# Designing a minibinder against an insect Ig-like domain

The target is an Ig-like domain-containing protein from Neoptera.

Target sequence: MFSGVIFLTLLLGVRAEDDTSGPVFVREPPNRIDFSNTTGAVVECSAHGNPTPDIIWVRSDGTAVGDVPGLRQVLANGNLVFPPFRAEDYRQEVHAQVYVCLAKNSVGSVHSRDVNVRAGWW

Starting minibinder: MRRYKLRLPNGKVVYLTFVEEKSYDDYYLAVFEDEDGKTYVAPTRIEKDGKAYVTIIDEDGNKVAEEPYEGKVSDAEEVIEFIKEEVLQ

In silico complex, binder last:
Amino acid sequence: MFSGVIFLTLLLGVRAEDDTSGPVFVREPPNRIDFSNTTGAVVECSAHGNPTPDIIWVRSDGTAVGDVPGLRQVLANGNLVFPPFRAEDYRQEVHAQVYVCLAKNSVGSVHSRDVNVRAGWW
Amino acid sequence: MRRYKLRLPNGKVVYLTFVEEKSYDDYYLAVFEDEDGKTYVAPTRIEKDGKAYVTIIDEDGNKVAEEPYEGKVSDAEEVIEFIKEEVLQ
């Protein structure tokens, strides 16, 4: 009669050299941006992650936002710029719109709060 | 990395690095960053008086420089040279 001894061998040979991490906002845009046509606005969005996340601006329906020359510019640093504009160049779909900043890398993606943009002349 | 000097209206001096441009037929946008990573944008467009102006707008939306521009707005090399040499230092 011998006592059974259970040897639990934990094999820890797995090496994970992967330092990847999903995106986290560093500068998340505010929920509301109001600006005058004489000042314009710069809306900041940046995120940290490994690999470095891409910054993408979208409408609330998820469609990508592109440049409208002189009215809305997406910068390489992730910032969304609304230059000063003449009142006759106002575009509702640009200057009275809800935007969202997305940060994406190979690990994952996050989206910002809604950014309610409203421009006027004052 | 070339840096350009800008004297702000409050008398402070910032040093800007050119980082990006966008050029169109009637509009030009230059983007600079200061030493702290703050964004300055420099649009050039024809205003309703028919004259072109270069402006520099800081990150808070303040106009910190404005100069008349006599060249073609569509000529990106001419516009950025004017900004670098005549508006900045």
């Amino acid at each position: 009669m011998f006592s059974g001894v259970i040897f639990l061998t934990l094999l820890l040979g797995v090496r994970a050299e992967d330092d990847t991490s999903g995106p986290v906002f560093v500068r998340e845009p505010p929920n509301r941006i109001d600006f005058s046509n004489t000042t314009g606005a710069v809306v900041e969005c940046s995120a940290h992650g490994n690999p470095t996340p891409d910054i993408i601006w979208v409408r609330s329906d998820g469609t990508a936002v592109g440049d409208v020359p002189g009215l809305r510019q997406v910068l390489a640093n992730g910032n969304l710029v609304f230059p000063p504009f003449r009142a006759e160049d106002y575009r509702q779909e640009v200057h009275a719109q809800v935007y969202v900043c997305l940060a994406k890398n190979s690990v994952g993606s996050v989206h910002s709060r809604d950014v309610n943009v409203r421009a006027g002349w004052w | 990395m070339r840096r350009y000097k800008l004297r702000l209206p409050n008398g402070k001096v910032v040093y800007l690095t050119f980082v990006e441009e966008k050029s169109y037929d009637d509009y030009y946008l230059a983007v600079f960053e200061d030493e702290d990573g703050k964004t300055y944008v420099a649009p050039t467009r024809i205003e309703k008086d028919g004259k072109a102006y270069v402006t520099i707008i800081d990150e808070d939306g303040n106009k910190v420089a404005e100069e008349p521009y006599e060249g073609k707005v569509s000529d990106a090399e001419e516009v950025i040279e004017f900004i670098k040499e005549e508006v900045l230092q």

None of these binders was made or assayed, so every structure and every effect on binding is a computed prediction.

## The binder's sheet and its neighboring loop

Round 1 combined E20D and T39V in the binder, and the pair was computed to be strongly unfavorable. In the starting design, E20 on strand 2 lay against target L75 and A76 and hydrogen-bonded to the A76 backbone. Binder T39, on strand 4, hydrogen-bonded to target N77 and N79. Aspartate has a shorter reach than glutamate, and valine lacks threonine's hydroxyl, so either edit could have removed an anchor. The variant could not be placed reliably on the target, and the starting sequence remained the working design.

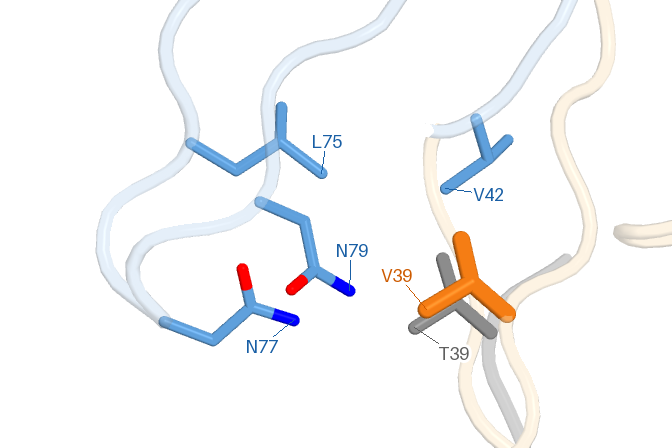
Binder edit T39V beside target L75, N77 and N79, with the old side chain in gray, the new one in orange and target residues in blue. Dashes in these pictures mark polar contacts in a single prediction; a bond that most other predictions lack is treated as absent in the text.

In round 2, K22E and G61A were together predicted to impair binding. Binder K22, on strand 2, had formed a salt bridge with target D67, packed against D67 and Q73, and hydrogen-bonded to the V74 backbone. The binder's loop residue G61 only grazed target T39. No dependable binding mode emerged. Placing a negative charge opposite D67 was a plausible cause, although the alanine may have contributed. Both edits were dropped.

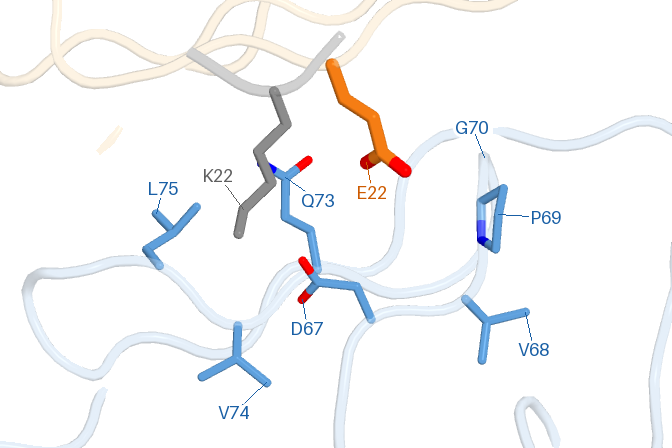
Binder edit K22E near target D67, Q73 and V74.

Round 3 introduced E33I and E59D, giving a variant predicted to bind more weakly. On binder strand 3, E33 had brushed target N77, whereas isoleucine made no lasting contact. In the loop, D59 gained a salt bridge to target R27 but, like E59, sat near the negatively charged target E44, now packing against it. The new salt bridge was not enough to carry the pair, which was discarded.

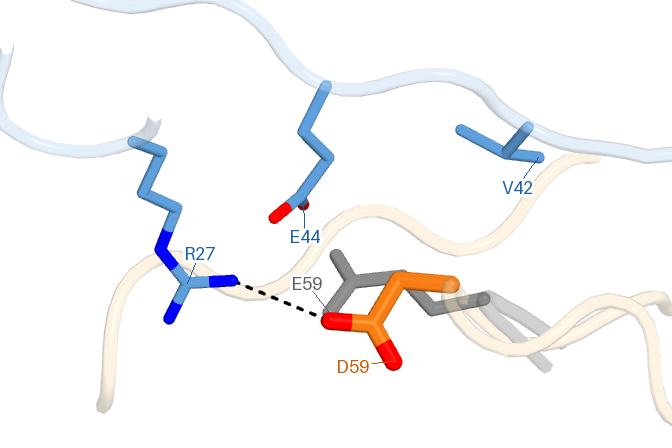
Binder edit E59D with target R27, V42 and E44.

## Strand 2, away from the contact surface

The sole edit of round 4, V19T, was predicted to improve binding greatly. Neither valine nor threonine at this strand 2 position made steady contact with the target, so direct contacts did not explain the result. Both are branched at the beta carbon and suit a strand, but threonine is more polar. It may have influenced how the strand carrying binder E20 and K22 was presented. V19T entered the working design.

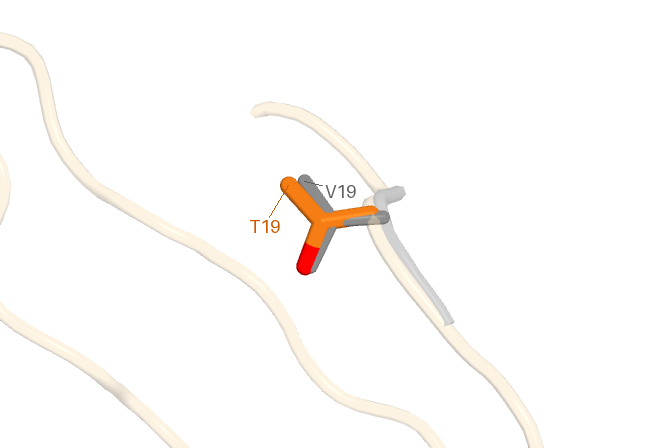
Binder edit V19T, with no target residue near enough to be shown.

## Across strands 2 to 5 and the loop

Round 5 paired E33K with I57F and was computed to be highly unfavorable. In the working design, binder E33 hydrogen-bonded to target N77, which lysine only skimmed. On strand 5, phenylalanine packed against target P84, where I57 had made glancing contact with P84 and target T39. Aromatic rings often sit well on proline, but any benefit here may have been outweighed by the lost hydrogen bond or the added bulk. Neither edit was kept.

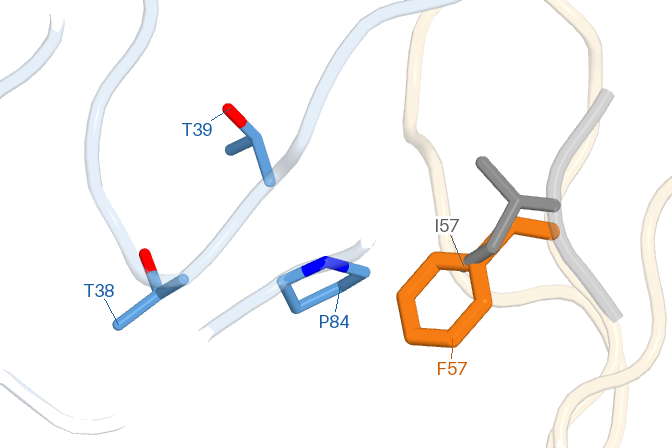
Binder edit I57F beside target T38, T39 and P84.

With L29V and E59Q, the round 6 variant was predicted to bind far more weakly. Binder L29, on strand 3, had rested against target Q73, and E59 against target E44. Glutamine should have eased the repulsion from E44, while the shorter valine may have failed to reach Q73. The complex was too uncertain to separate these effects, and the working design stood.

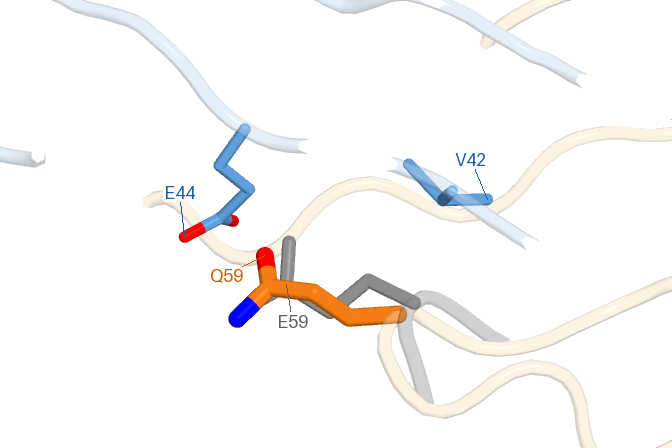
Binder edit E59Q next to target V42 and E44.

Round 7 tried K22M with P43F, a combination predicted to impair binding severely. Methionine preserved the packing on target Q73 but, lacking lysine's amino group, lost the links to target D67 and V74. On binder strand 4, F43 packed against target P84, which proline had scarcely reached. Binder I57 gained contact with target V42, while binder K48 lost a salt bridge to target E88. The extra nonpolar contact apparently could not replace the polar interactions, and the pair was rejected.

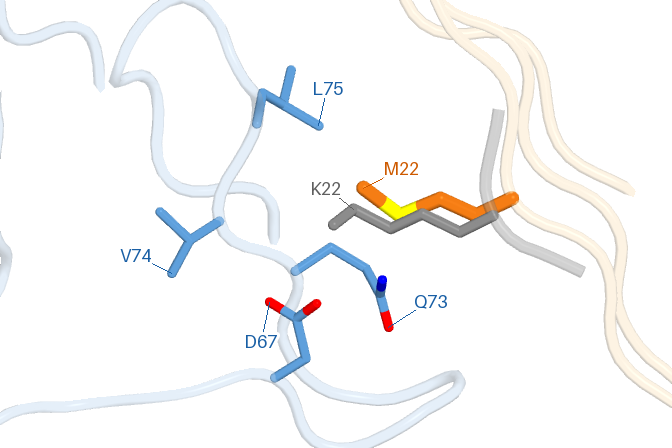
Binder edit K22M among target D67, Q73, V74 and L75.

## The charged residues of the loop and strand 4

In round 8, E59R alone was computed to be unfavorable. Arginine turned the repulsion from target E44 into a salt bridge but brought a positive charge close to target R27. Elsewhere, binder Y24 and Y27 lost their hydrogen bonds to target Q73. With opposite target charges side by side, reversing the binder's charge seemed to exchange one conflict for another. E59 was retained.

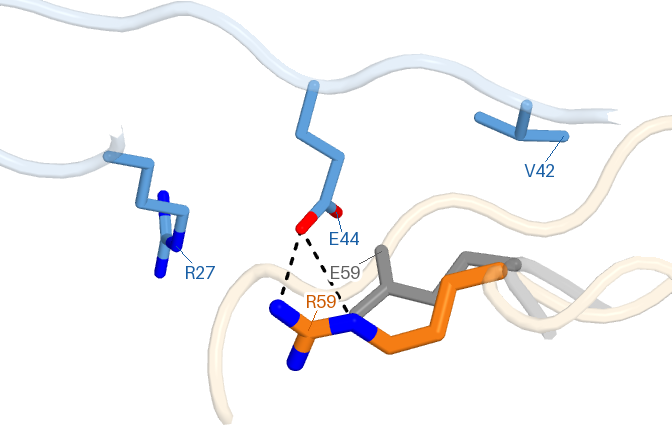
Binder edit E59R with target R27 and E44.

Round 9 made the single edit E47Q, and binding was predicted to be much weaker. Binder E47, on strand 4, had only light contact with target R86, and glutamine made no persistent contact. The salt bridge from binder K48 to target E88 also disappeared. Attraction between charges can act without close packing, so neutralizing E47 may have cost more than its slight contact suggested. The edit was dropped.

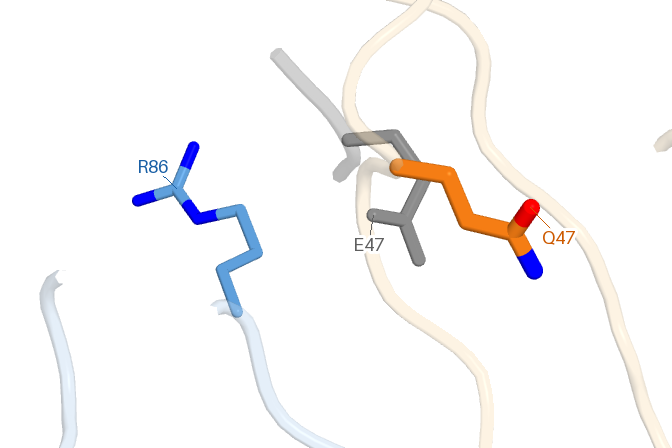
Binder edit E47Q near target R86.

## The patch from target D67 to A76

Round 10 brought together T17D and L29I, which were predicted to impair binding substantially. Binder position 17, on strand 2, had no stable target contact before or after. Isoleucine at position 29 only grazed target Q73 and P83, where leucine had packed against Q73, and binder Y24 and Y27 lost their hydrogen bonds to Q73. Branching nearer the backbone may have spoiled the fit, though an indirect effect of D17 could not be excluded. Neither edit was carried forward.

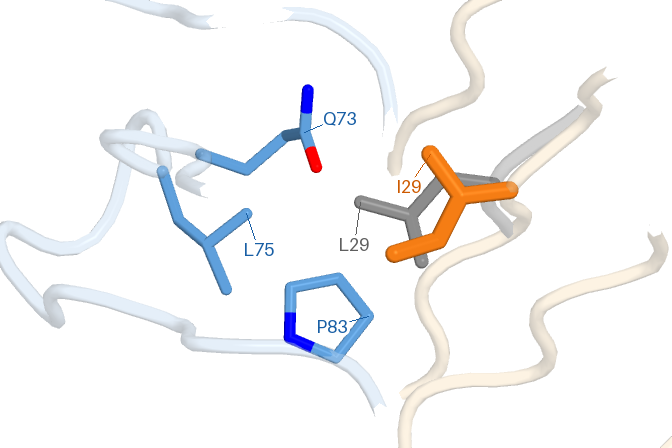
Binder edit L29I near target Q73, L75 and P83.

E20Q, the edit of round 11, was computed to be very unfavorable. The glutamate's contacts with target L75 and A76 gave way to a complex with no reliable arrangement. Glutamine has nearly the same size, which suggested that the carboxylate mattered, perhaps as a stronger hydrogen-bond acceptor for the A76 backbone. Round 1 was consistent with a need for length as well, although it included a second edit. E20 stayed.

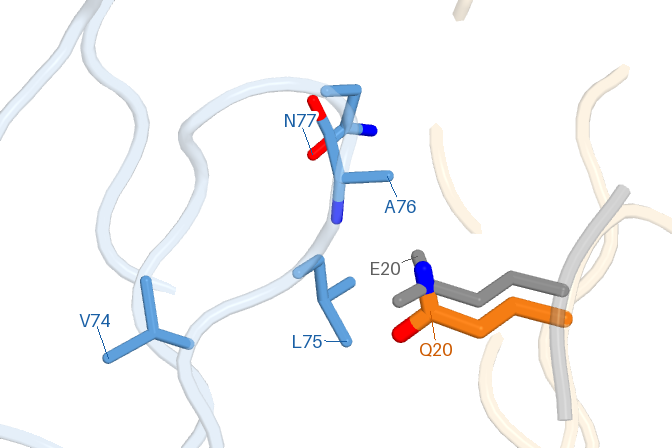
Binder edit E20Q beside target L75, A76 and N77.

For round 12, K22R was joined by E59A, and the variant was predicted to bind more weakly. Arginine kept the salt bridge to target D67 and the hydrogen bond to V74 but no longer packed on Q73. Alanine removed the like charge near target E44 and only brushed V42 and E44. The backbone of binder I46 gained a hydrogen bond to target R86, while binder Y24 lost its bond to Q73. Lost packing at either edited site could have been responsible, and both edits were set aside.

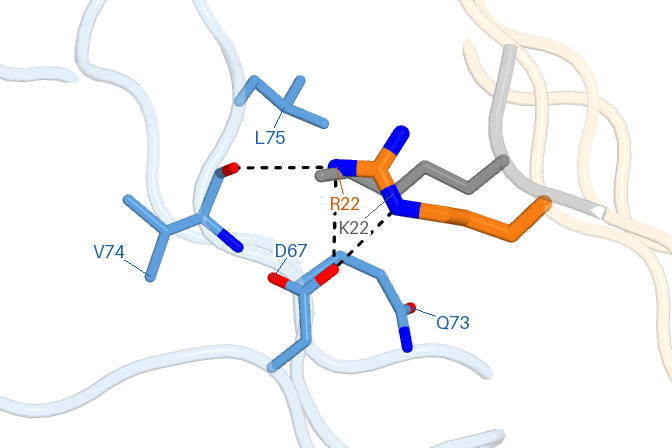
Binder edit K22R with target D67, Q73 and V74.

Round 13 tested K22S by itself and was predicted to impair binding sharply. Serine hydrogen-bonded to target Q73 but gave up lysine's packing there and its bonds to D67 and V74. Binder Y24 also lost its hydrogen bond to Q73. Taken with the other variants at position 22, this suggested that the site needed both a positive tip and a slender chain lying along Q73. Lysine was kept.

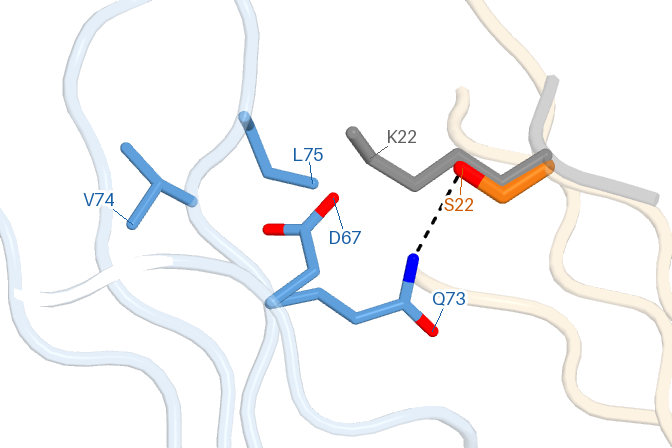
Binder edit K22S near target D67, Q73 and V74.

In round 14, L29A was computed to be strongly unfavorable. Alanine removed most of the side chain that had rested on target Q73, and no trustworthy binding mode was found. This isolated edit supported what the valine and isoleucine variants had hinted, that leucine's length and shape helped seat the binder. L29 remained in the working design.

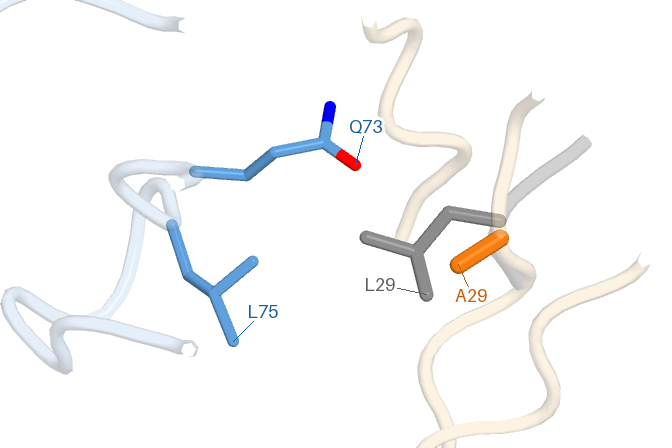
Binder edit L29A near target Q73 and L75, with the variant laid onto the earlier design's pose.

## The faces of target P69, P83, P84 and L75

Round 15 combined Y24W and P43T, which were predicted to improve binding. On binder strand 2, Y24 had packed on target P69 and hydrogen-bonded to Q73. The broader tryptophan gave up that bond but covered D67, P69 and Q73. T43 packed against target P83, whereas P43 had just grazed P84, and threonine generally suits a strand better than proline does.

Further contacts appeared between binder T55 and target P84, binder I57 and target V42, and binder K63 and the target T38 backbone. The bridge from binder K48 to target E88 was lost, so it was evidently dispensable here. Broader packing probably accounted for the gain, but neither edit could be credited alone. Both joined the working design.

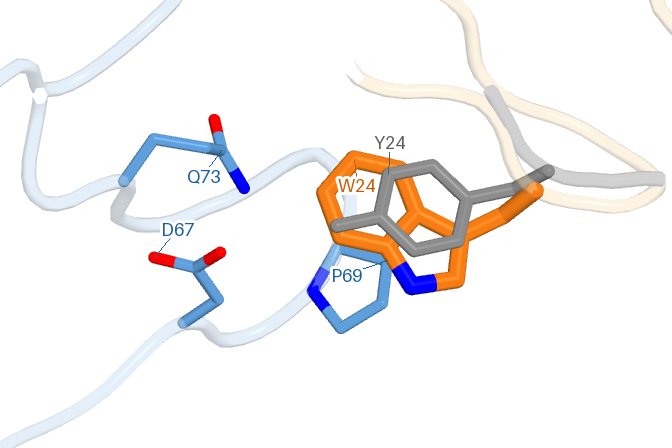
Binder edit Y24W against target D67, P69 and Q73.

Round 16 applied V31A and T55I, and the result was predicted to bind much more weakly. On binder strand 3, alanine still contacted target L75, though with less nonpolar surface than valine. On strand 5, isoleucine made only marginal contact with target P84, where threonine had packed. Binder G61 gained a backbone hydrogen bond to target T39, but binder T43 lost target P83 and binder K63 lost target T38. The pair appeared to loosen the preceding round's packing and was rejected.

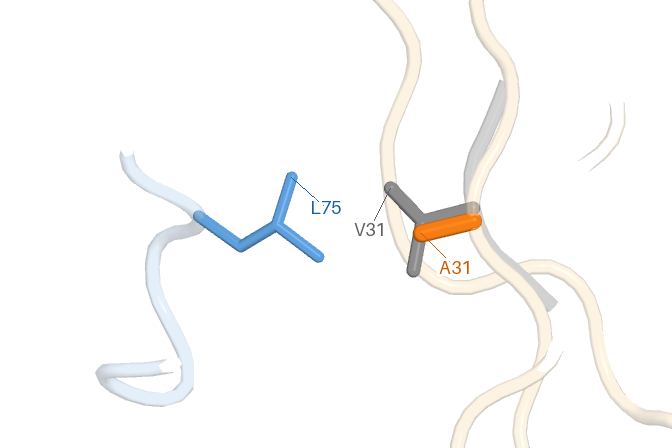
Binder edit V31A next to target L75.

## The complete interface

The best design overall was that of round 15, carrying V19T, Y24W and P43T. It was predicted to bind far more tightly than the starting design, with a confidently modelled interface.

Final minibinder: MRRYKLRLPNGKVVYLTFTEEKSWDDYYLAVFEDEDGKTYVATTRIEKDGKAYVTIIDEDGNKVAEEPYEGKVSDAEEVIEFIKEEVLQ

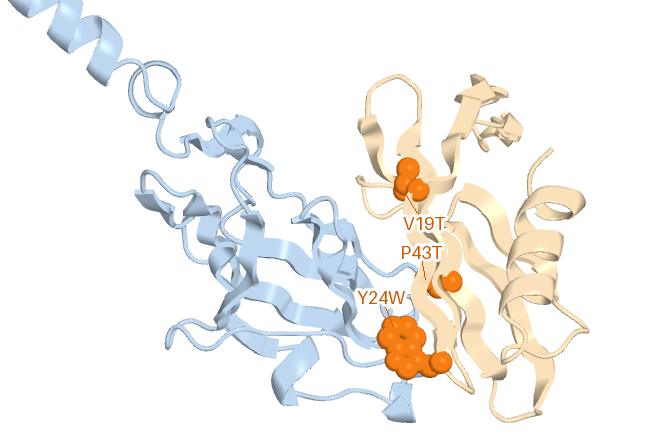
The final complex, with the target in pale blue, the binder in pale orange and side chains that differ from the start as orange spheres.

The predictions favored a binder sheet with closely fitted side chains along target D67 to A76. Single edits gave the clearest support to binder E20 at the A76 backbone, K22 spanning D67, Q73 and V74, and L29 against Q73. Around them, binder W24 and Y27 supplied aromatic cover for target P69 and Q73, and binder V31 met target L75.

Farther along, the favored design used the hydroxyl of binder T39 at target N77 and N79. Modest beta-branched side chains, binder V41, T43, T55 and I57, lay on target V81, P83, P84 and V42, although their individual contributions were not isolated. The predictions also preferred threonine at binder position 19, glutamate at 47 near target R86, and glutamate at 59, which finally paired with target R27 despite the nearby E44.

The models argued against neutralizing binder E20 or E47, shortening K22 or L29, and reversing the charge at 59. Phenylalanine against target P84 appeared only in variants predicted to bind more weakly, and a new salt bridge was no guarantee of a better design when the fit elsewhere suffered.